A nanobody against a DUF433 domain-containing protein

A loop tyrosine stands out at this site on a DUF433 domain-containing protein from Hyphomicrobiales, amid methionines, arginines and a helix-borne aspartate. Nothing here comes from an assay: every structure and every effect on binding is a model's prediction.

The target, possibly one domain of the protein, is: MESFDRITLEPGKMGGRPCIRGMRVTVGMIVAQIGAGHSVDDVLADFPYLEREDVMQALRYAAWRADEREVVLAGE

The starting nanobody is: EVQLVESGGGVVQPGGSLRLSCVASRIISEDFVLAWYRQTPGNQRDWLATIIGYDETIYADSVKGRFTVSRDNAKNTVYLQMNSLRPEDTALYYCRDILQRYWGQGTLVTVSS

Predicted complex (target, then binder):
Amino acid sequence: MESFDRITLEPGKMGGRPCIRGMRVTVGMIVAQIGAGHSVDDVLADFPYLEREDVMQALRYAAWRADEREVVLAGE
Amino acid sequence: EVQLVESGGGVVQPGGSLRLSCVASRIISEDFVLAWYRQTPGNQRDWLATIIGYDETIYADSVKGRFTVSRDNAKNTVYLQMNSLRPEDTALYYCRDILQRYWGQGTLVTVSS
């Protein structure tokens, strides 16, 4: 199982979205930059307070979440 | 076209202070990431500071303690307060919308006696 020691989930921060090391940089922000065609090095230049492993964990976390099975709840 | 507009540059003596403004064309939100950079001729742009969302700020070591980033949501404006200015702070200063990857046109700061 992958280790995600750089991914934080804090209620009330960024709507509870997963963030990097308690910063208001979300996993979604990083993944969206990569999905738009920017390299990991481009992201590190734009977010110089991040480390390469922060970006790599964000990508692995997103992949892990994408493979997670959804459970559809009845009602609401 | 979405743009950022920097203003507030000028000539100031060493030890002086100056406040730069960056007016954003889009609504500043929790997901907004704006950074300040500066550039001297013949060099790459140097990162100075970033504001994430409403109040999270991060500074380069070279300006920490002298520069402060703040914002005014009603005006869609981010400020860079520069104190204790030195001649080496002379540069063209830019703001950048990090997530949209837009640059402003820059505002010149000259620190000279």
């Amino acid at each position: 199982m992958e280790s995600f020691d750089r991914i934080t989930l804090e209620p009330g921060k960024m709507g509870g979205r997963p963030c990097i090391r308690g910063m208001r940089v979300t996993v979604g922000m990083i993944v969206a930059q990569i999905g738009a065609g920017h390299s990991v090095d481009d992201v590190l230049a734009d977010f110089p307070y991040l480390e390469r492993e922060d970006v790599m964990q964000a990508l692995r976390y997103a992949a892990w979440r994408a493979d997670e099975r959804e459970v559809v709840l009845a009602g609401e | 076209e979405v743009q950022l507009v920097e203003s507030g540059g000028g000539v100031v003596q060493p030890g002086g202070s100056l406040r730069l403004s960056c007016v954003a064309s889009r609504i500043i939100s929790e997901d907004f990431v704006l950074a300040w950079y500066r550039q001297t001729p013949g060099n790459q742009r140097d990162w100075l500071a970033t504001i994430i969302g409403y109040d999270e700020t991060i500074y380069a070591d070279s300006v920490k303690g002298r520069f402060t980033v703040s914002r005014d949501n009603a005006k869609n404006t981010v400020y860079l307060q520069m104190n204790s200015l030195r001649p080496e702070d002379t540069a063209l200063y830019y703001c950048r919308d990090i997530l949209q990857r837009y640059w402003g046109q820059g505002t010149l700061v000259t620190v000279s006696s």

Numbering runs sequentially along each chain and follows no antibody scheme. The binder's W47, T50, I52 and I58 gather around that tyrosine, the target's Y49. Acidic residues in CDR1 and CDR2 meet the target's R17 and R24, while CDR3 reaches its M29, Q33, H38, D46 and F47. Every change is in the binder, and each mutant is compared with the parent sequence, the best design up to that point.

The mutant with D55→I, R96→N and L99→Q is predicted to bind less strongly. In the parent, D55 in CDR2 forms a salt bridge with the target's R24, while in CDR3, R96 pairs with the target's D46 and L99 rests against its M29. The changes remove both charges and make a hydrophobic contact polar. The mutant has no reliable pose, and no single change can be blamed.

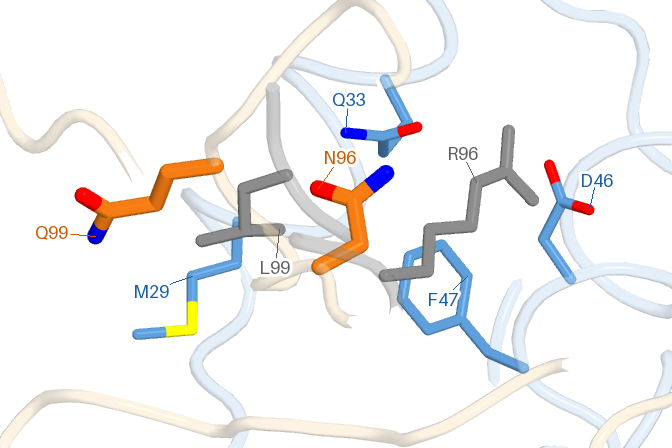
L99→Q and R96→N near the target's M29, Q33, D46 and F47, with old side chains gray, new ones orange and target residues blue. These views use one predicted model apiece and draw its polar contacts as dashes; some don't hold up in repeat predictions, and the text doesn't count them.

Against the target, T50→V, D55→R and R101→N together make for a worse predicted binder. T50 in CDR2 lies against the target's Y49, and R101 in CDR3 bonds to the target's Q33, H38 and D46. Asparagine lacks arginine's reach and charge, and R55 could repel the target's R24. With the complex uncertain, these remain possibilities.

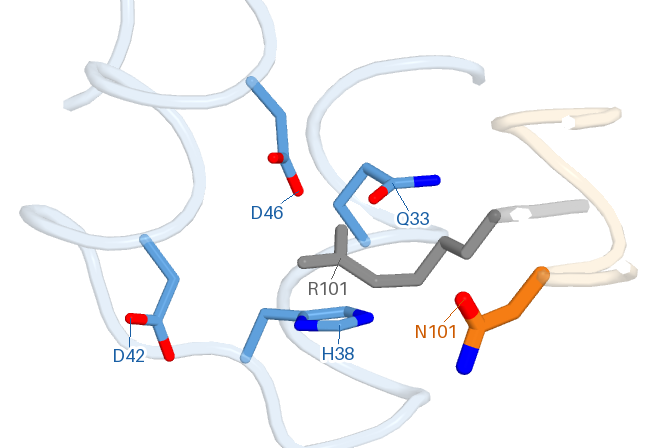
R101→N near the target's Q33, H38, D42 and D46.

If you make V33→I, predicted binding stays about where it was. This CDR1 valine touches the target's M29, and the longer isoleucine also reaches the target's F47. The extra methylene seems to fit without adding much, so the parent keeps valine.

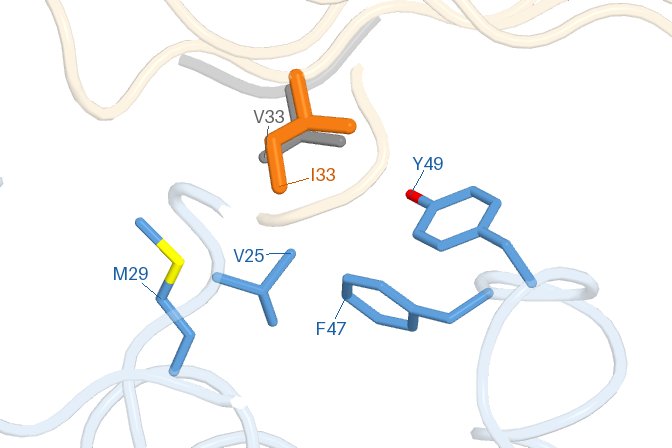
V33→I with the target's V25, M29, F47 and Y49.

Where T50→V is made alone, the binder's computed affinity slips. Valine is nearly the shape of threonine, with a methyl in place of the hydroxyl, yet the model can no longer place the binder with assurance. The hydroxyl may matter, although threonine's contact with the target's Y49 does not reveal why.

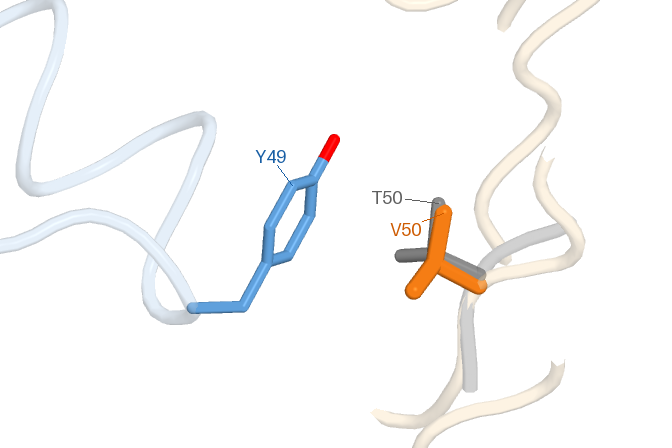
T50→V beside the target's Y49.

The T50→R mutant is expected to bind less strongly. A long, charged side chain replaces the compact one beside the target's Y49, and the pose is again uncertain. Taken with valine, this suggests that the position needs something both small and polar.

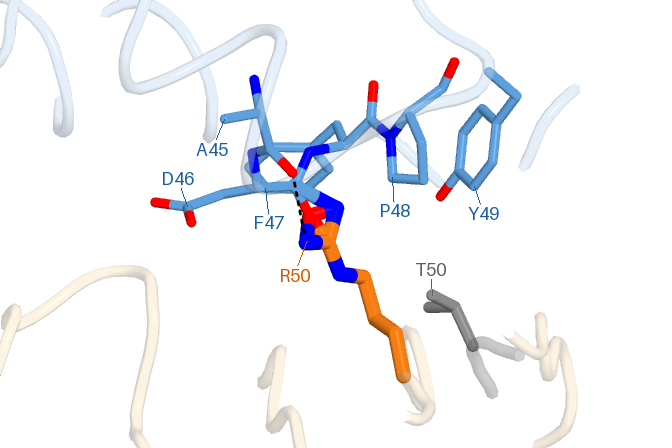
T50→R with the target's D46, F47, P48 and Y49.

Against the target, I98→E makes for a better predicted binder. The CDR3 isoleucine lies against the target's D46 and F47, whereas the glutamate brings a negative charge close to that same D46. Like charges should repel, so the contacts do not explain the gain. E98 joins the parent sequence.

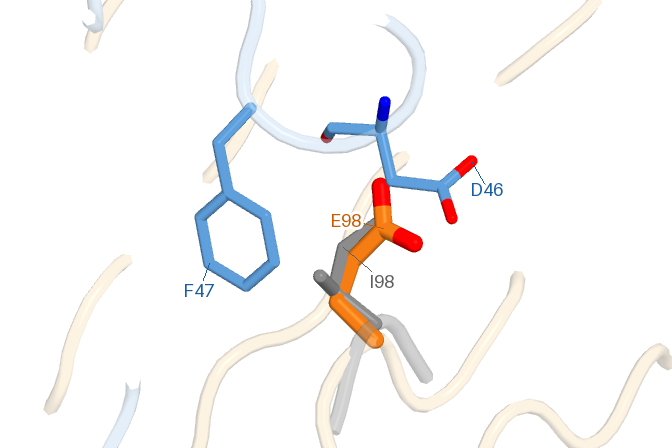
I98→E beside the target's D46 and F47.

If you make E30→H, modelled binding goes down. In the current parent, this CDR1 glutamate touches the target's M14 and forms a salt bridge with its R17. Histidine, shorter and mostly neutral, scarcely reaches either, which plausibly explains the loss. Elsewhere, the binder's D55 loses its salt bridge to the target's R24, and E98 settles against the target's D46.

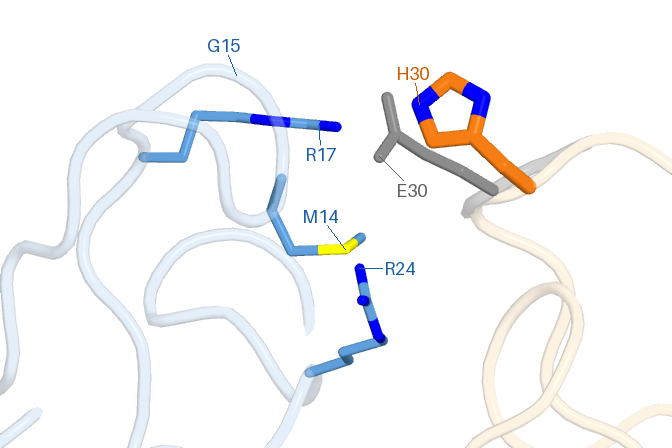
E30→H with the target's M14, G15, R17 and R24.

Where R101→L is made, predicted affinity falls sharply. The arginine hydrogen-bonds to the target's Q33 and H38, leans on that histidine and pairs with the target's D46. Leucine can supply neither the hydrogen bonds nor the charge, a likely reason why no dependable pose emerges.

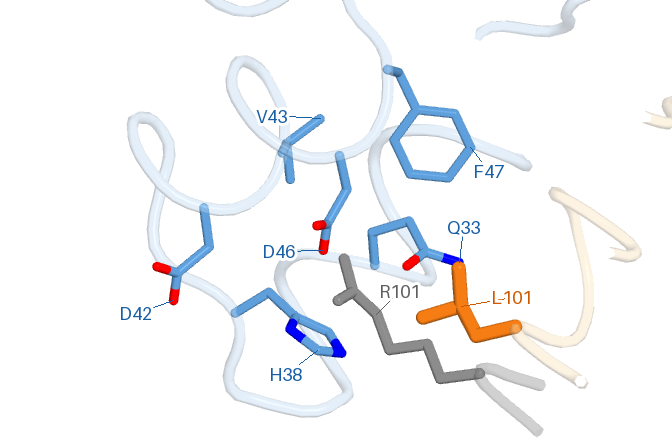
R101→L with the target's Q33, H38, D46 and F47.

The I52→P mutant is predicted to bind far less strongly. I52 in CDR2 sits against the target's R24 and Y49. Proline offers less reach and restricts the backbone, so it may both give up that packing and distort the loop, though the complex is too uncertain to tell.

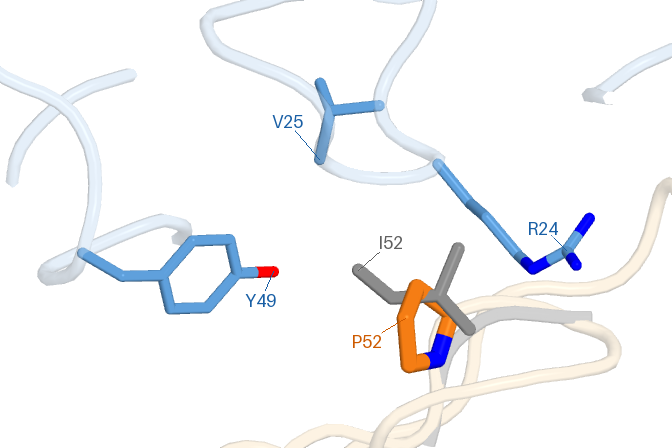
I52→P laid onto the parent's pose, with the target's R24, V25 and Y49.

Against the target, E30→D, D55→Y and R101→S make for a much worse predicted binder. The acid facing the target's R17 is shortened, the one facing its R24 is removed, and serine is too short and uncharged to take over the bonds to its Q33, H38 and D46. The model finds no convincing arrangement, and the three effects cannot be separated.

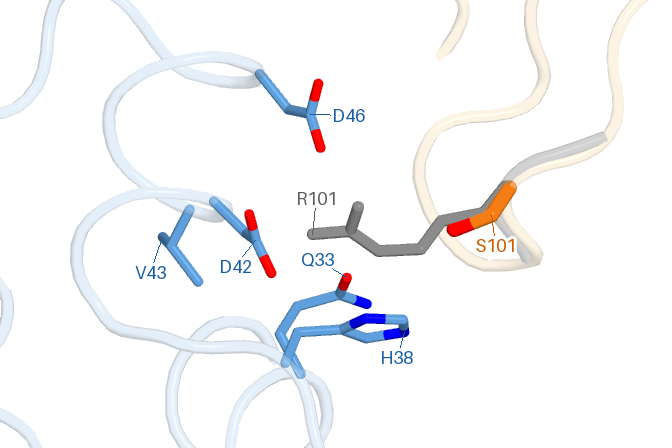
R101→S laid onto the parent's pose, with the target's Q33, H38 and D46.

If you make L99→N, expected binding drops steeply. In this parent, the leucine nestles against the target's M29 and F47, and its backbone hydrogen-bonds to the target's Q33. Asparagine could in principle keep the backbone bond, but the pose becomes unreliable. A polar amide is probably a poor match for those hydrophobic neighbors.

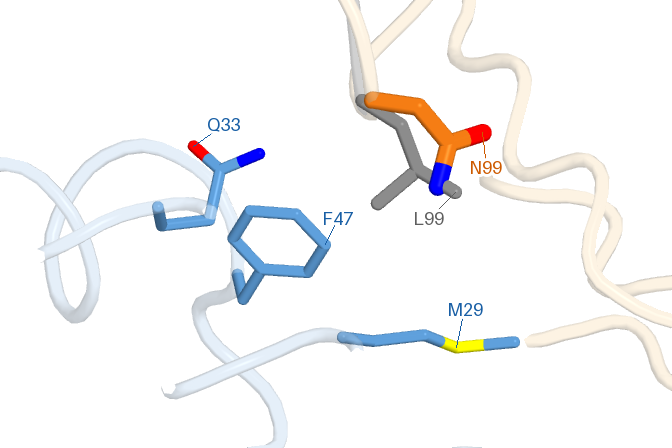
L99→N with the target's M29, Q33 and F47.

Where I58→F is made, computed affinity climbs a long way. The CDR2 isoleucine touches only the target's Y49, while phenylalanine keeps that contact and extends to the target's M23. A broad aromatic ring suits both tyrosine and methionine, and covering them together likely accounts for the gain. F58 is carried forward alongside E98.

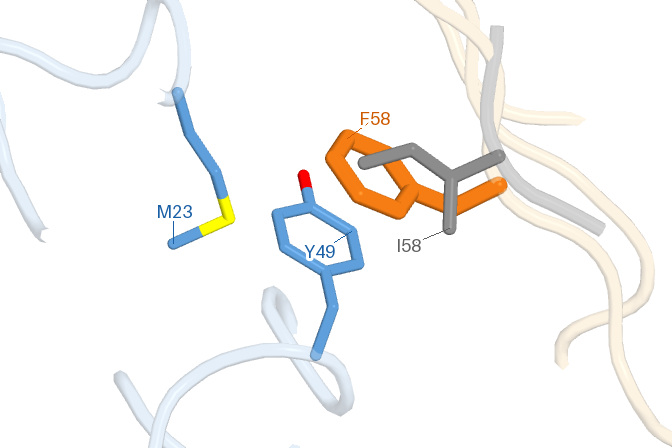
I58→F with the target's M23 and Y49.

The mutant with D31→N, L99→K and R101→L is expected to bind much more weakly. D31 in CDR1 gives up the charge that pairs with the target's R17, lysine brings a charge to the target's M29 and F47, and leucine cannot pair with its D46. No trustworthy pose results. R101→L is damaging alone in an earlier parent, so this says little about the other two changes.

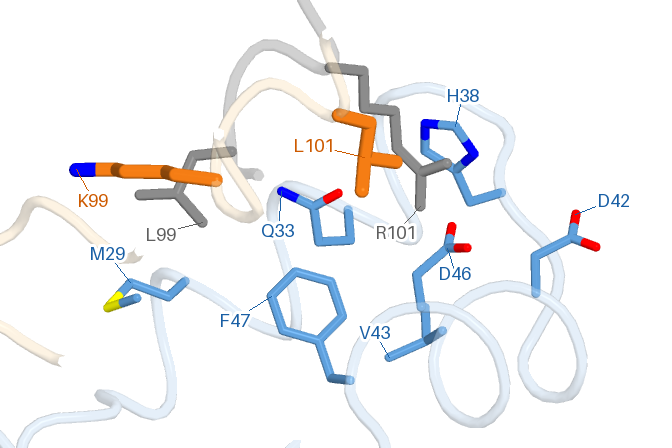
R101→L and L99→K with the target's M29, Q33, H38, D46 and F47.

Against the target, R101→I makes for a far worse predicted binder. Isoleucine hardly meets the target's Q33, H38 or D46, all of which arginine engages. The binder's E30 also loses its salt bridge to the target's R17, and L99 parts from the target's F47. As with leucine, a hydrophobic side chain seems unable to hold this polar patch.

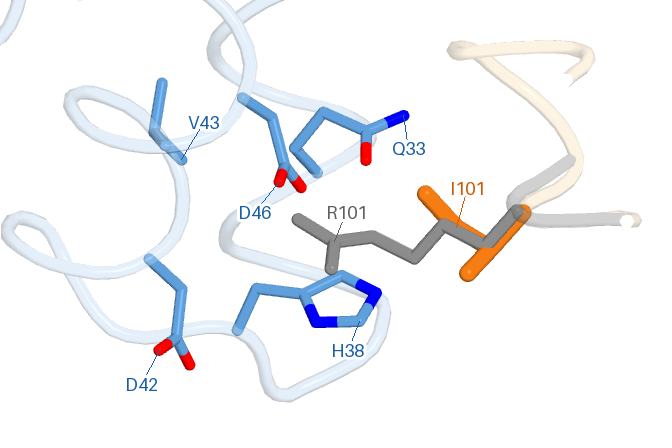
R101→I with the target's Q33, H38, D42 and D46.

If you make D55→I, E56→D and E98→T, predicted binding goes down. I55 loses the salt bridge to the target's R24. Its CDR2 neighbor D56 picks one up and keeps the hydrogen bond to that arginine's backbone, but lacks glutamate's contact with the target's M23. T98 removes the like charge near the target's D46 and touches its F47. The binder's E30 and L99 again lose the target's R17 and F47, respectively. The gains apparently fall short of the losses, with no one change isolated.

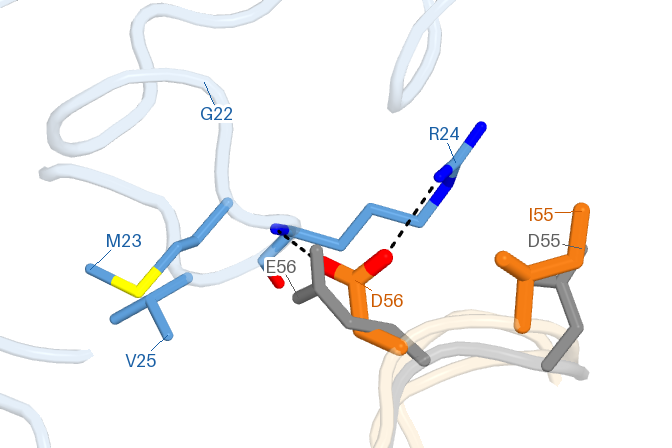
E56→D and D55→I with the target's G22, M23, R24 and V25.

Where S29→G, F32→S and R101→K are made together, modelled affinity rises. Neither CDR1 position contacts the target steadily, before or after. Lysine keeps the salt bridge to the target's D46, the hydrogen bond to its Q33 and the packing against its H38, but loses the hydrogen bond to that histidine. The binder's E30 also leaves the target's M14. These contacts do not explain the improvement, which belongs to the set, and all three changes enter the parent sequence.

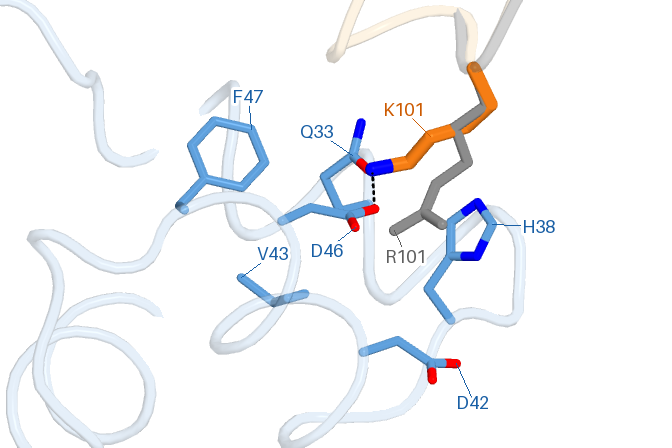
R101→K with the target's Q33, H38, D46 and F47.

The K101→L mutant is predicted to bind less strongly. Leucine still leans on the target's H38 but loses lysine's bonds to the target's Q33 and D46, and the binder's L99 comes away from the target's F47. Packing alone appears insufficient here, and lysine stays.

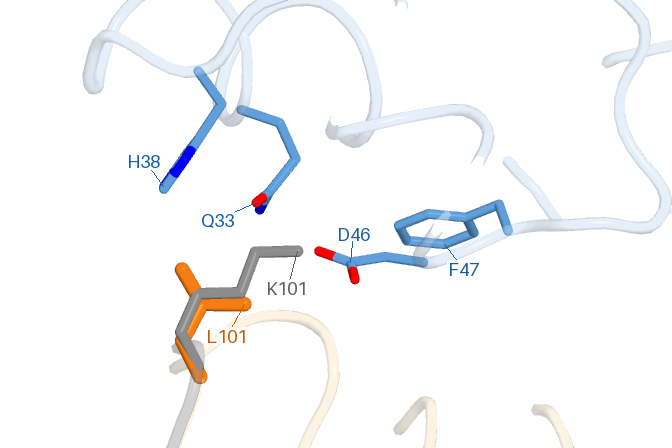
K101→L with the target's Q33, H38, D46 and F47.

The best design overall carries S29→G, F32→S, I58→F, I98→E and R101→K. It is predicted to bind far better than the starting nanobody, and its interface is modelled with confidence.

Its sequence is: EVQLVESGGGVVQPGGSLRLSCVASRIIGEDSVLAWYRQTPGNQRDWLATIIGYDETFYADSVKGRFTVSRDNAKNTVYLQMNSLRPEDTALYYCRDELQKYWGQGTLVTVSS

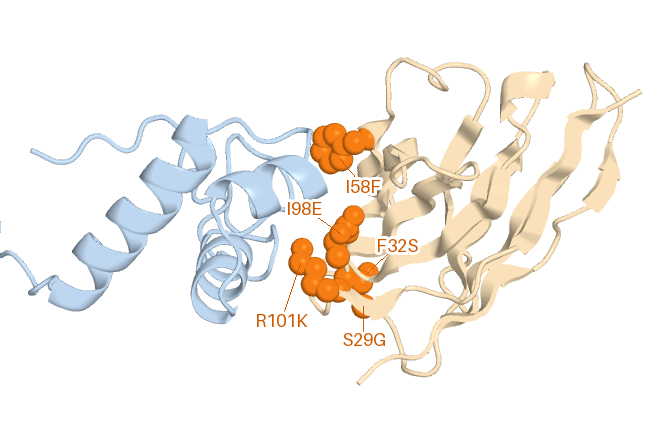
The final complex, with the target pale blue, the binder pale orange and the side chains that differ from the start as orange spheres.

For this target, the predictions favor covering its Y49 and M23 with an aromatic ring at binder position 58, supported by W47, I52 and a small, polar T50. They favor leucine at binder position 99 against the target's M29 and F47, and a long, positive side chain at 101, lysine or arginine, to reach the target's Q33, H38 and D46. Glutamate is preferred to isoleucine at binder position 98, for reasons the contacts leave open, while valine and isoleucine serve about equally at 33.

The favored design also keeps the binder's E30 and D31 facing the target's R17, E56 against its M23 and R24, and R96 paired with its D46, although only E30 among these is changed on its own. The predictions argue against hydrophobic residues at binder position 101, asparagine at 99, proline at 52, valine or arginine at 50, and histidine in place of the acid at 30.